A surface that mixes charged groups, amides and aromatic rings poses a chemical problem: a binder must cover the rings while compensating the polar groups for the water it displaces. The target here, a peptidase M15C domain-containing protein, presents such a surface, much of it on loops. All structures and binding effects below are computed estimates, untested by experiment.

Target sequence: MTETLGQKQRRFTRMIGLLIEYAYQNGYELTFGDAYRDPRVHGQVGEKKSYSSAGSLHKQRLAVDFNLFRDGRYLTQTEDHRLLGEYWESLGGAWGGRFNDGNHYSLEHDGRR

Starting minibinder sequence: MSLAALRREIRRIKREAMKPINKLRRERNREIRAVEEEGRRDPGMTQDEVVYRIQKIQRKYKAKGIKVRDEMDRKIEEATERAQQ

Backbone model:
């Protein structure tokens, strides 16, 4: 059975909760970067009106960026996110670290990540 | 072409895309390090300002990386279409 977009969005939100808890359990702290990118600002899916890509999953509530911290220090490298990225993948998510986008966590939708 | 030949061509296309991806990673990291050093030297620059500047750098390089991925995907699609003809 194929999930609808809305079902994916609600499952994505649940997975974010699990990821946040996992991060804090492992001594990390987070702040949100971009989550939802409003198509009125960034263009509809398939359009490019801003820094957001035309097919960005942020536009569909299926991606989030996290800023990662440890001991008060902002961790900026893709490698810093690997533990969280691999956990996210174990939940069925798509982690951006495979393309040097380590702060990006999403659910694949229509072949987009 | 055969399925094996198509898979080999796709692998080759992906390998070529990693070259500019790795170059973008190095460039991004250089810019990030510069902001981090500025933050260490300037007592007036808050951690929030450092995070803000780095986030902008990351968005810039995400956009560049997506262009590389889109080109890779176009080449894969072309190879797949040729194999079906």
């Amino acid at each position: 059975m194929t999930e609808t977009l809305g079902q994916k969005q609600r499952r994505f939100t649940r997975m974010i909760g699990l990821l946040i808890e996992y991060a804090y359990q492992n001594g990390y702290e987070l702040t949100f970067g971009d989550a939802y990118r409003d198509p009125r600002v960034h263009g509809q899916v398939g359009e490019k009106k801003s820094y957001s890509s035309a097919g960005s999953l942020h536009k569909q509530r299926l991606a989030v960026d996290f800023n990662l911290f440890r001991d008060g220090r902002y961790l900026t490298q893709t490698e810093d996110h690997r533990l969280l990225g691999e956990y996210w993948e174990s939940l069925g998510g798509a982690w951006g670290g495979r393309f040097n986008d380590g702060n990006h966590y999403s659910l694949e939708h229509d072949g987009r990540r | 072409m055969s399925l094996a030949a198509l898979r080999r061509e796709i692998r080759r296309i992906k390998r070529e895309a990693m070259k500019p991806i790795n170059k973008l990673r190095r460039e991004r990291n250089r810019e990030i390090r510069a902001v981090e050093e500025e933050g260490r030297r300037d007592p007036g620059m808050t951690q929030d300002e450092v995070v803000y500047r780095i986030q902008k750098i990351q968005r810039k390089y995400k956009a560049k990386g997506i262009k590389v991925r889109d080109e890779m995907d176009r080449k894969i699609e072309e190879a797949t279409e040729r194999a079906q003809q």

The 85-residue binder meets the target with two helices. Helix 1 lies along the target's Thr76, Gln77 and Asn100. Helix 2 passes the target's aromatic Tyr51, Phe69 and Tyr74 and its acidic Asp65 and Asp101. Each variant is made from the running best, initially the starting design, and compared with it.

Predicted binding by the K62D variant trails far behind that of the running best. On helix 2, Lys62 forms salt bridges with the target's Asp65 and Asp101 and a hydrogen bond with Asn103. With aspartate there, the binder cannot be placed reliably. A carboxylate facing other carboxylates is probably repelled, despite the target's nearby Arg37.

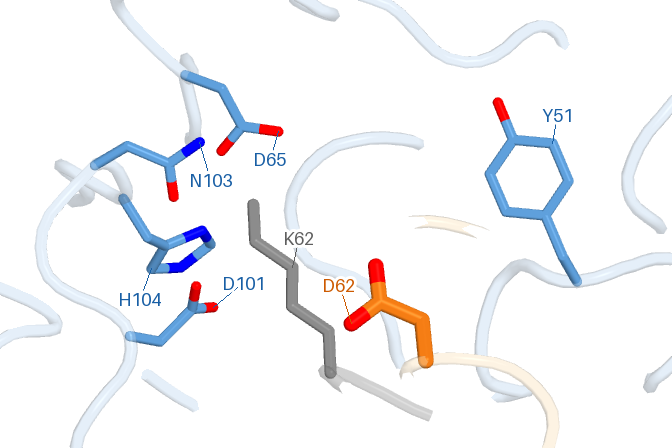
K62D, with the old side chain in gray, the new one in orange, and target residues including Asp65, Asp101 and Asn103 in blue. Here and below, any dashes link polar atoms that lie close in one sampled model; some don't hold up in repeat predictions, and the text doesn't count them.

E36I likely disfavors complex formation to a large degree. Glu36, on helix 1, only grazes the target's Thr76, yet the isoleucine variant has no well-defined binding arrangement. So light a contact does not explain so large a loss.

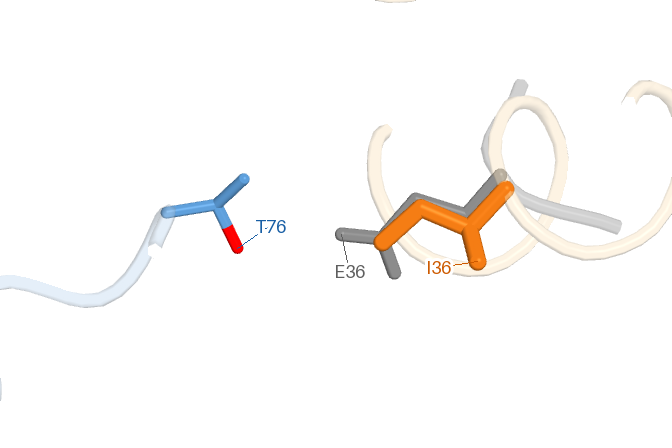
E36I beside the target's Thr76.

Computed affinity following A63F turns out lower. Ala63, on helix 2, lies just within reach of the target's Tyr51, and the variant's position on the target is uncertain. A phenyl ring may need more room than this spot offers.

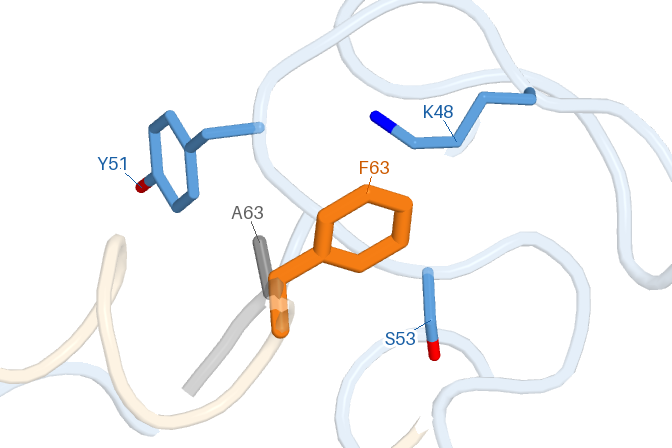
A63F with the target's Lys48, Tyr51 and Ser53.

The R28H variant is predicted to lose affinity. Arg28 extends from helix 1 to hydrogen-bond with both the backbone and the side chain of the target's Asn100. No dependable complex emerges with histidine, which is shorter and probably cannot reproduce that pattern.

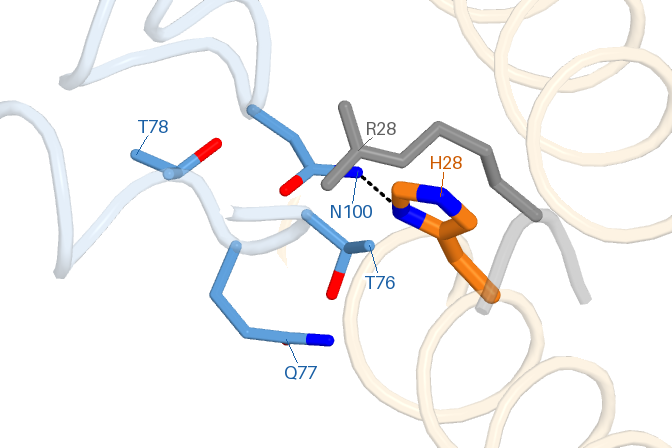
R28H with the target's Thr76, Gln77, Thr78 and Asn100.

Judged against the running best, the I32H variant's modeled hold on the target is looser. Ile32, on helix 1, rests against the target's Thr76. The variant's contacts cannot be assigned with confidence, but a flat, polar imidazole is plausibly a poor substitute for a branched hydrocarbon.

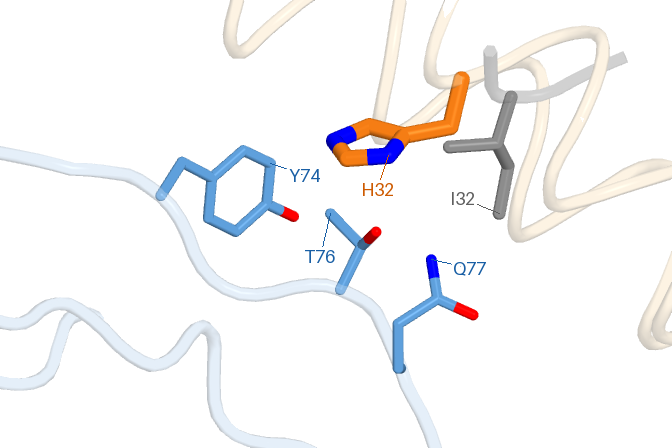
I32H with the target's Tyr74, Thr76 and Gln77.

The expected effect of K62R on affinity is strongly beneficial. Arginine keeps the salt bridges to the target's Asp65 and Asp101 and the hydrogen bond to Asn103, and also lies against His104. Elsewhere, binder Arg28 gains a hydrogen bond to target Thr78, while the binder's Val51, Gln58 and Ile66 lose contacts with Phe69, Tyr74 and Ser53, respectively. Since the charge is unchanged, the flat guanidinium group may simply fit these surroundings better than lysine's compact ammonium group. K62R is carried forward.

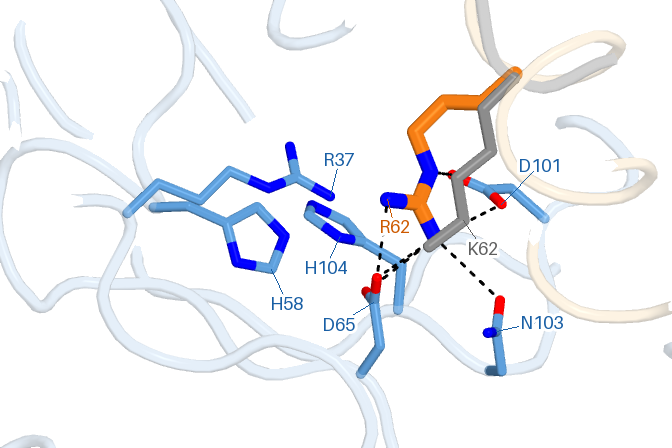
K62R among the target's Arg37, Asp65, Asp101, Asn103 and His104.

Binding by the R59K variant is predicted to fall far short of the running best. Arg59, on helix 2, lies against the target's Tyr51, whereas lysine leaves the binder without a trustworthy placement. Guanidinium offers an aromatic ring a broad face, which may be why preserving the charge is insufficient.

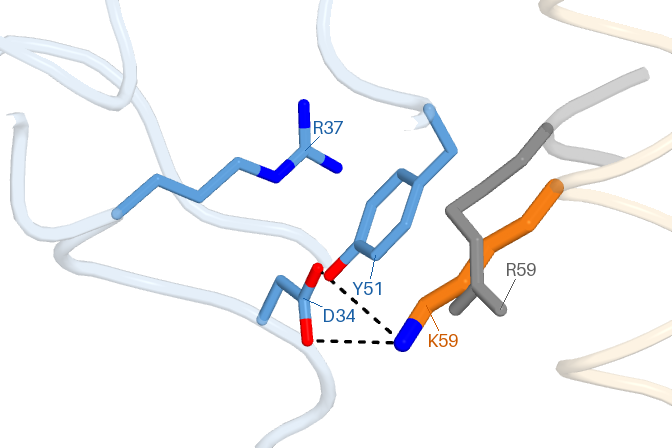
R59K with the target's Asp34, Arg37 and Tyr51.

Q55N likely favors complex formation. Gln55, on helix 2, hydrogen-bonds to the target's Asn67; asparagine retains that partner and also bonds to Tyr74. Shortening the side chain by a methylene group appears to position the amide where it can serve both. Q55N joins K62R in the running best.

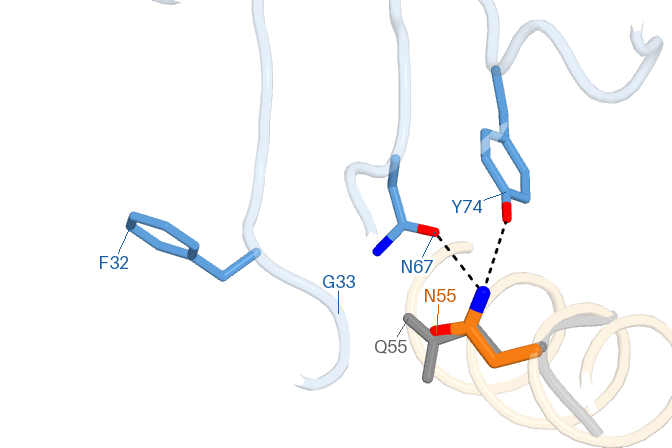
Q55N with the target's Phe32, Gly33, Asn67 and Tyr74.

Predicted affinity following M72I is essentially unchanged. Met72, on helix 2, touches the target's Phe99. Isoleucine makes no persistent contact, and binder Ile21 also parts from that ring. These particular contacts seem dispensable, but with no gain from the mutation, Met72 stays.

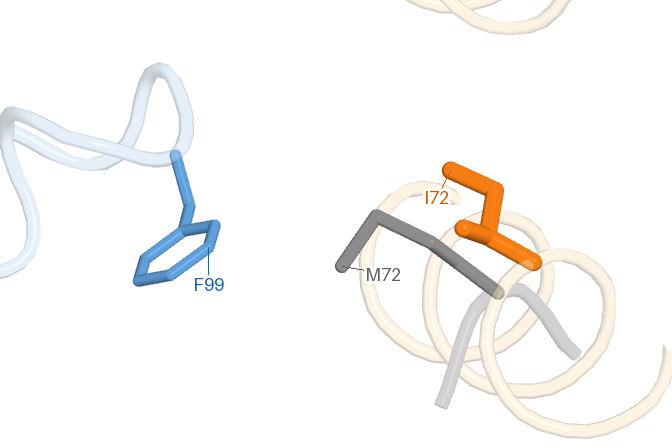
M72I beside the target's Phe99.

The V51Y variant is expected to lose affinity. Val51, on helix 2, meets the target's Tyr74, and tyrosine reaches Phe69 as well. The binder's Gln58 and Arg62 also gain contacts. However, binder Gln47 loses its packing against Phe69 and its hydrogen bond to the Gly72 backbone, and binder Arg25 leaves target Asn100. The rigid ring may shift the interface at a cost that the added contacts do not repay.

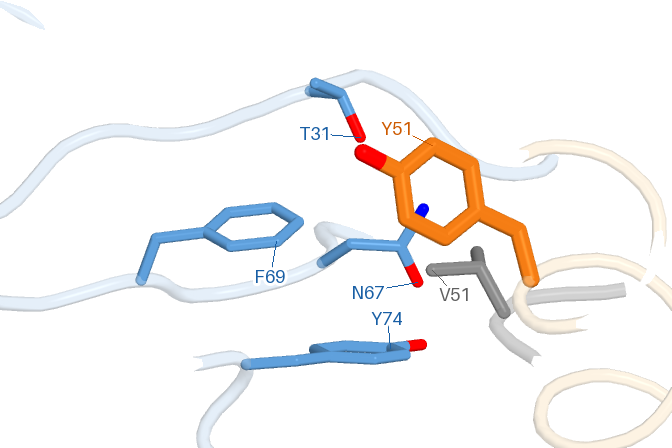
V51Y with the target's Thr31, Asn67, Phe69 and Tyr74.

Against the running best, the V51M variant's predicted hold is neither firmer nor looser. Methionine extends the packing from the target's Tyr74 to Asn67 and Phe69, while binder Gln47 again loses its bond to Gly72. A flexible chain may be easier to accommodate than a ring, allowing gain and loss to balance. Val51 is retained.

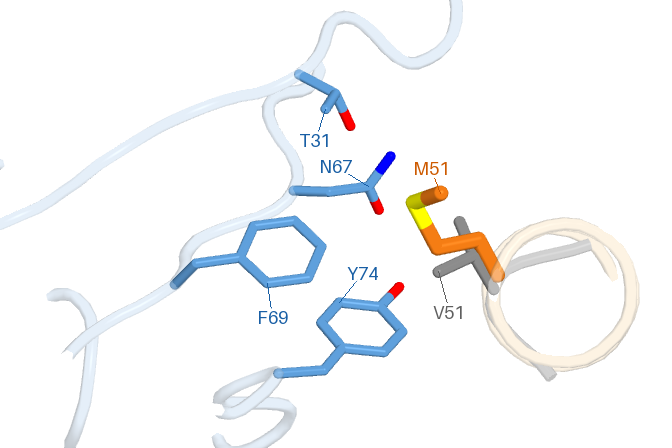
V51M with the target's Thr31, Asn67, Phe69 and Tyr74.

The computed effect of R25A on affinity is beneficial. Alanine, on helix 1, sits against the target's Asn100 as arginine does. In addition, binder Asn22 now hydrogen-bonds to Asn100, and the binder's Met18 and Val51 meet the target's Phe99 and Phe69, respectively. Removing a long side chain probably lets the helix settle against the target. R25A is carried forward with K62R and Q55N.

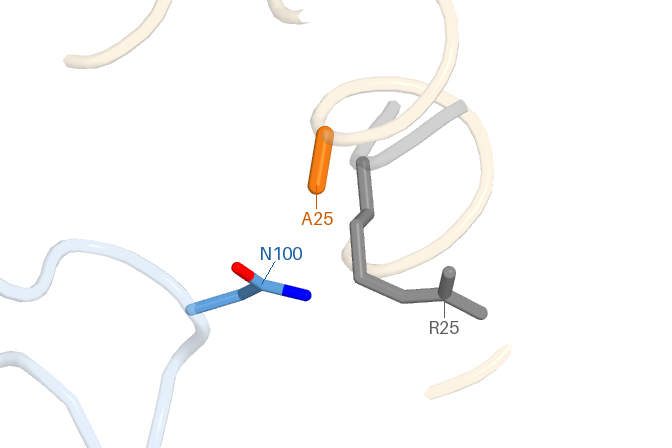
R25A beside the target's Asn100.

Modeled binding by the R69D variant lags far behind that of the running best. Arg69, on helix 2, leans on the target's Phe99; aspartate instead forms a salt bridge with the target's Arg113. Meanwhile, Met18, Arg28 and Asn29 on helix 1 lose contacts with Phe99, Asn100 and Gln77, respectively. The new ion pair apparently cannot compensate for uncovering the ring and disturbing the other helix.

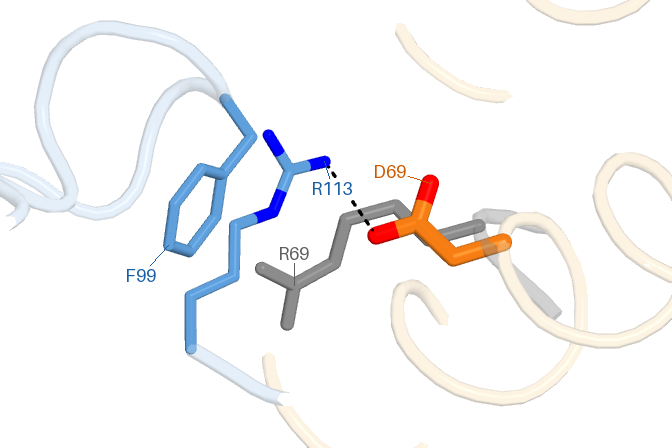
R69D with the target's Phe99 and Arg113.

R62A likely leaves complex formation about as favorable as before. Alanine only brushes the target's Asp101, giving up arginine's salt bridges, its hydrogen bond to Asn103 and its contact with His104. The contacts do not explain this tolerance. Possibly arginine's interactions only just repay the cost of dehydrating a charge near the target's Arg37, a cost that alanine avoids. Arg62 stays.

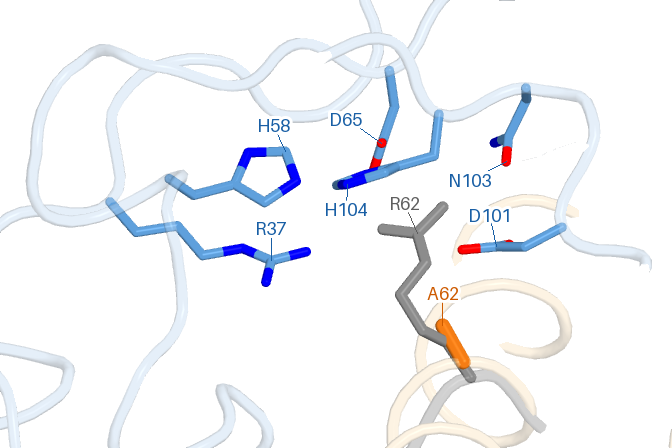
R62A among the target's Arg37, Asp65, Asp101, Asn103 and His104.

Affinity following N22Y is computed to be lower. Asn22, on helix 1, hydrogen-bonds to the target's Asn100, whereas tyrosine finds no lasting partner. Its hydroxyl probably lies too far from the helix to replace the short amide.

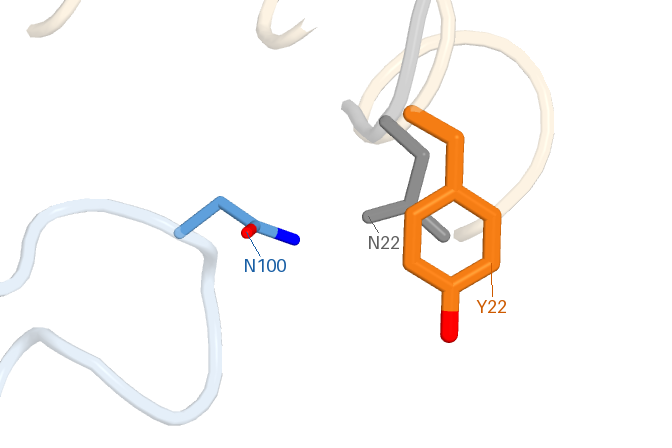
N22Y beside the target's Asn100.

The R62N variant loses predicted affinity. Asparagine touches and hydrogen-bonds to the target's Asp101 but forms no salt bridges, and binder Arg28 loses a hydrogen bond to target Asn100. Because alanine is tolerated here, the missing charge is unlikely to be the whole cause. A partly satisfied amide, or the disturbance at Arg28, may be responsible.

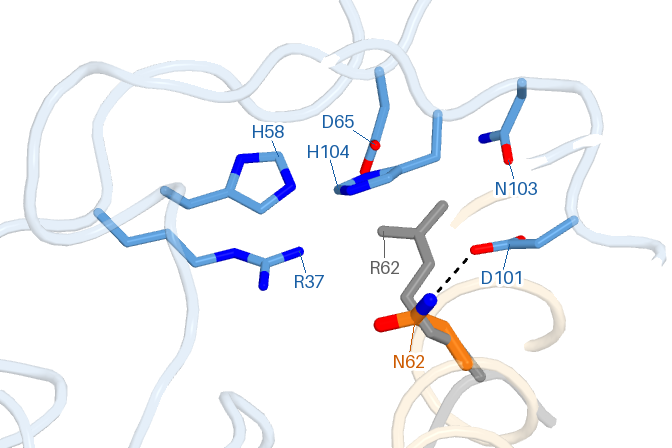
R62N among the target's Arg37, Asp65, Asp101, Asn103 and His104.

When R28H is made in the current running best, the modeled hold on the target is much looser. Histidine still hydrogen-bonds to the target's Asn100, but arginine's bond to the backbone is gone. Along helix 1, Met18, Asn22 and Asn29 lose contacts with the target's Phe99, Asn100 and Gln77, although binder Val50 now meets Tyr74. Together with the earlier R28H result, this suggests that arginine's reach helps seat the whole helix.

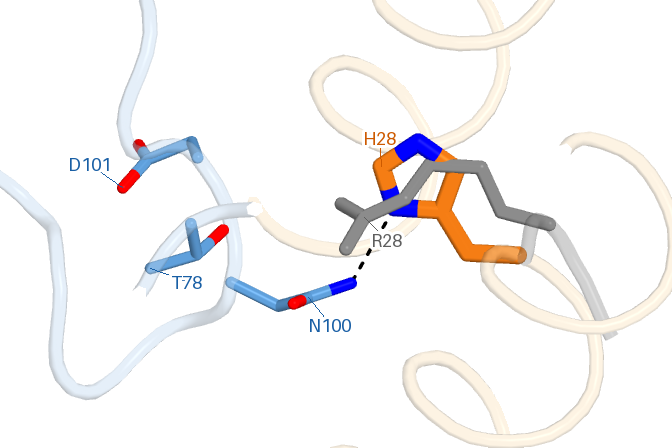
R28H with the target's Thr78, Asn100 and Asp101.

For Q58I, no appreciable effect on affinity is expected. Gln58, on helix 2, hydrogen-bonds to the target's Asn103, and isoleucine rests against the same residue. Packing seems an adequate substitute for this hydrogen bond, and Gln58 is kept.

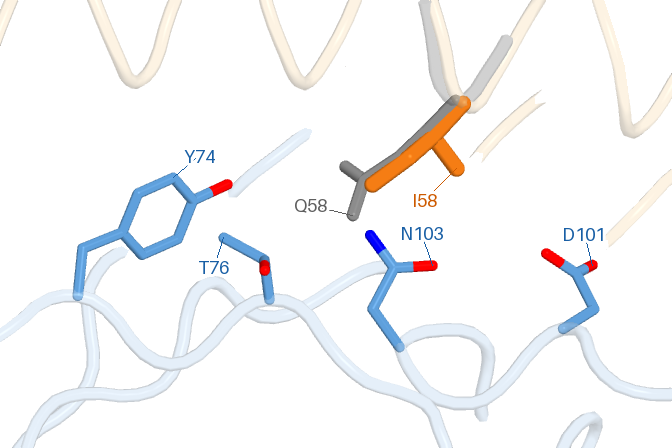
Q58I with the target's Tyr74, Thr76, Asp101 and Asn103.

The best design overall is R25A+Q55N+K62R. It is predicted to bind far better than the starting design, and its interface is modeled with confidence.

Final sequence: MSLAALRREIRRIKREAMKPINKLARERNREIRAVEEEGRRDPGMTQDEVVYRINKIQRKYRAKGIKVRDEMDRKIEEATERAQQ

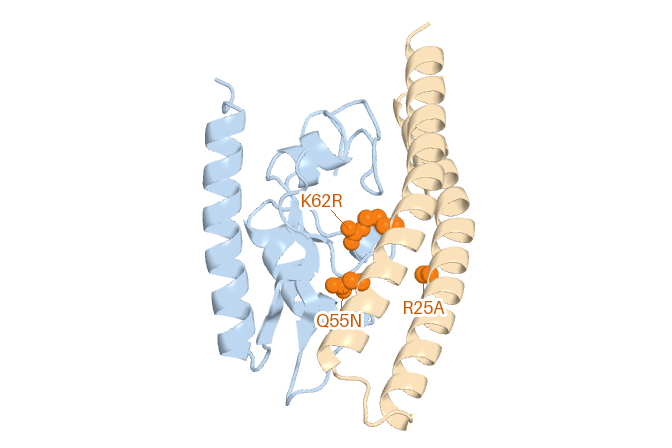
The final complex, with the target in pale blue, the binder in pale orange, and the side chains from R25A+Q55N+K62R as orange spheres.

On helix 1, the predictions favor a close fit around the target's Asn100: a short amide at binder position 22, a small side chain at 25, and arginine at 28 to reach the target's backbone. They also favor keeping Ile32 and Glu36 beside the target's Thr76, to which Glu36 hydrogen-bonds in the final complex.

On helix 2, they favor arginines at 59 and 69 against the target's Tyr51 and Phe99, and asparagine at 55 to link the target's Asn67 and Tyr74. Binder position 62, facing the acidic pair, does much better with arginine than with lysine, yet accepts alanine. There is also latitude for methionine at 51 and isoleucine at 58 or 72.

The changes to avoid are aspartate at binder position 62 or 69, asparagine at 62, lysine at 59, isoleucine at 36, histidine at 28 or 32, and large aromatic rings at 22, 51 or 63. Overall, the predictions favor side chains whose length and shape let both helices stay seated, since a contact gained at one position can cost more elsewhere.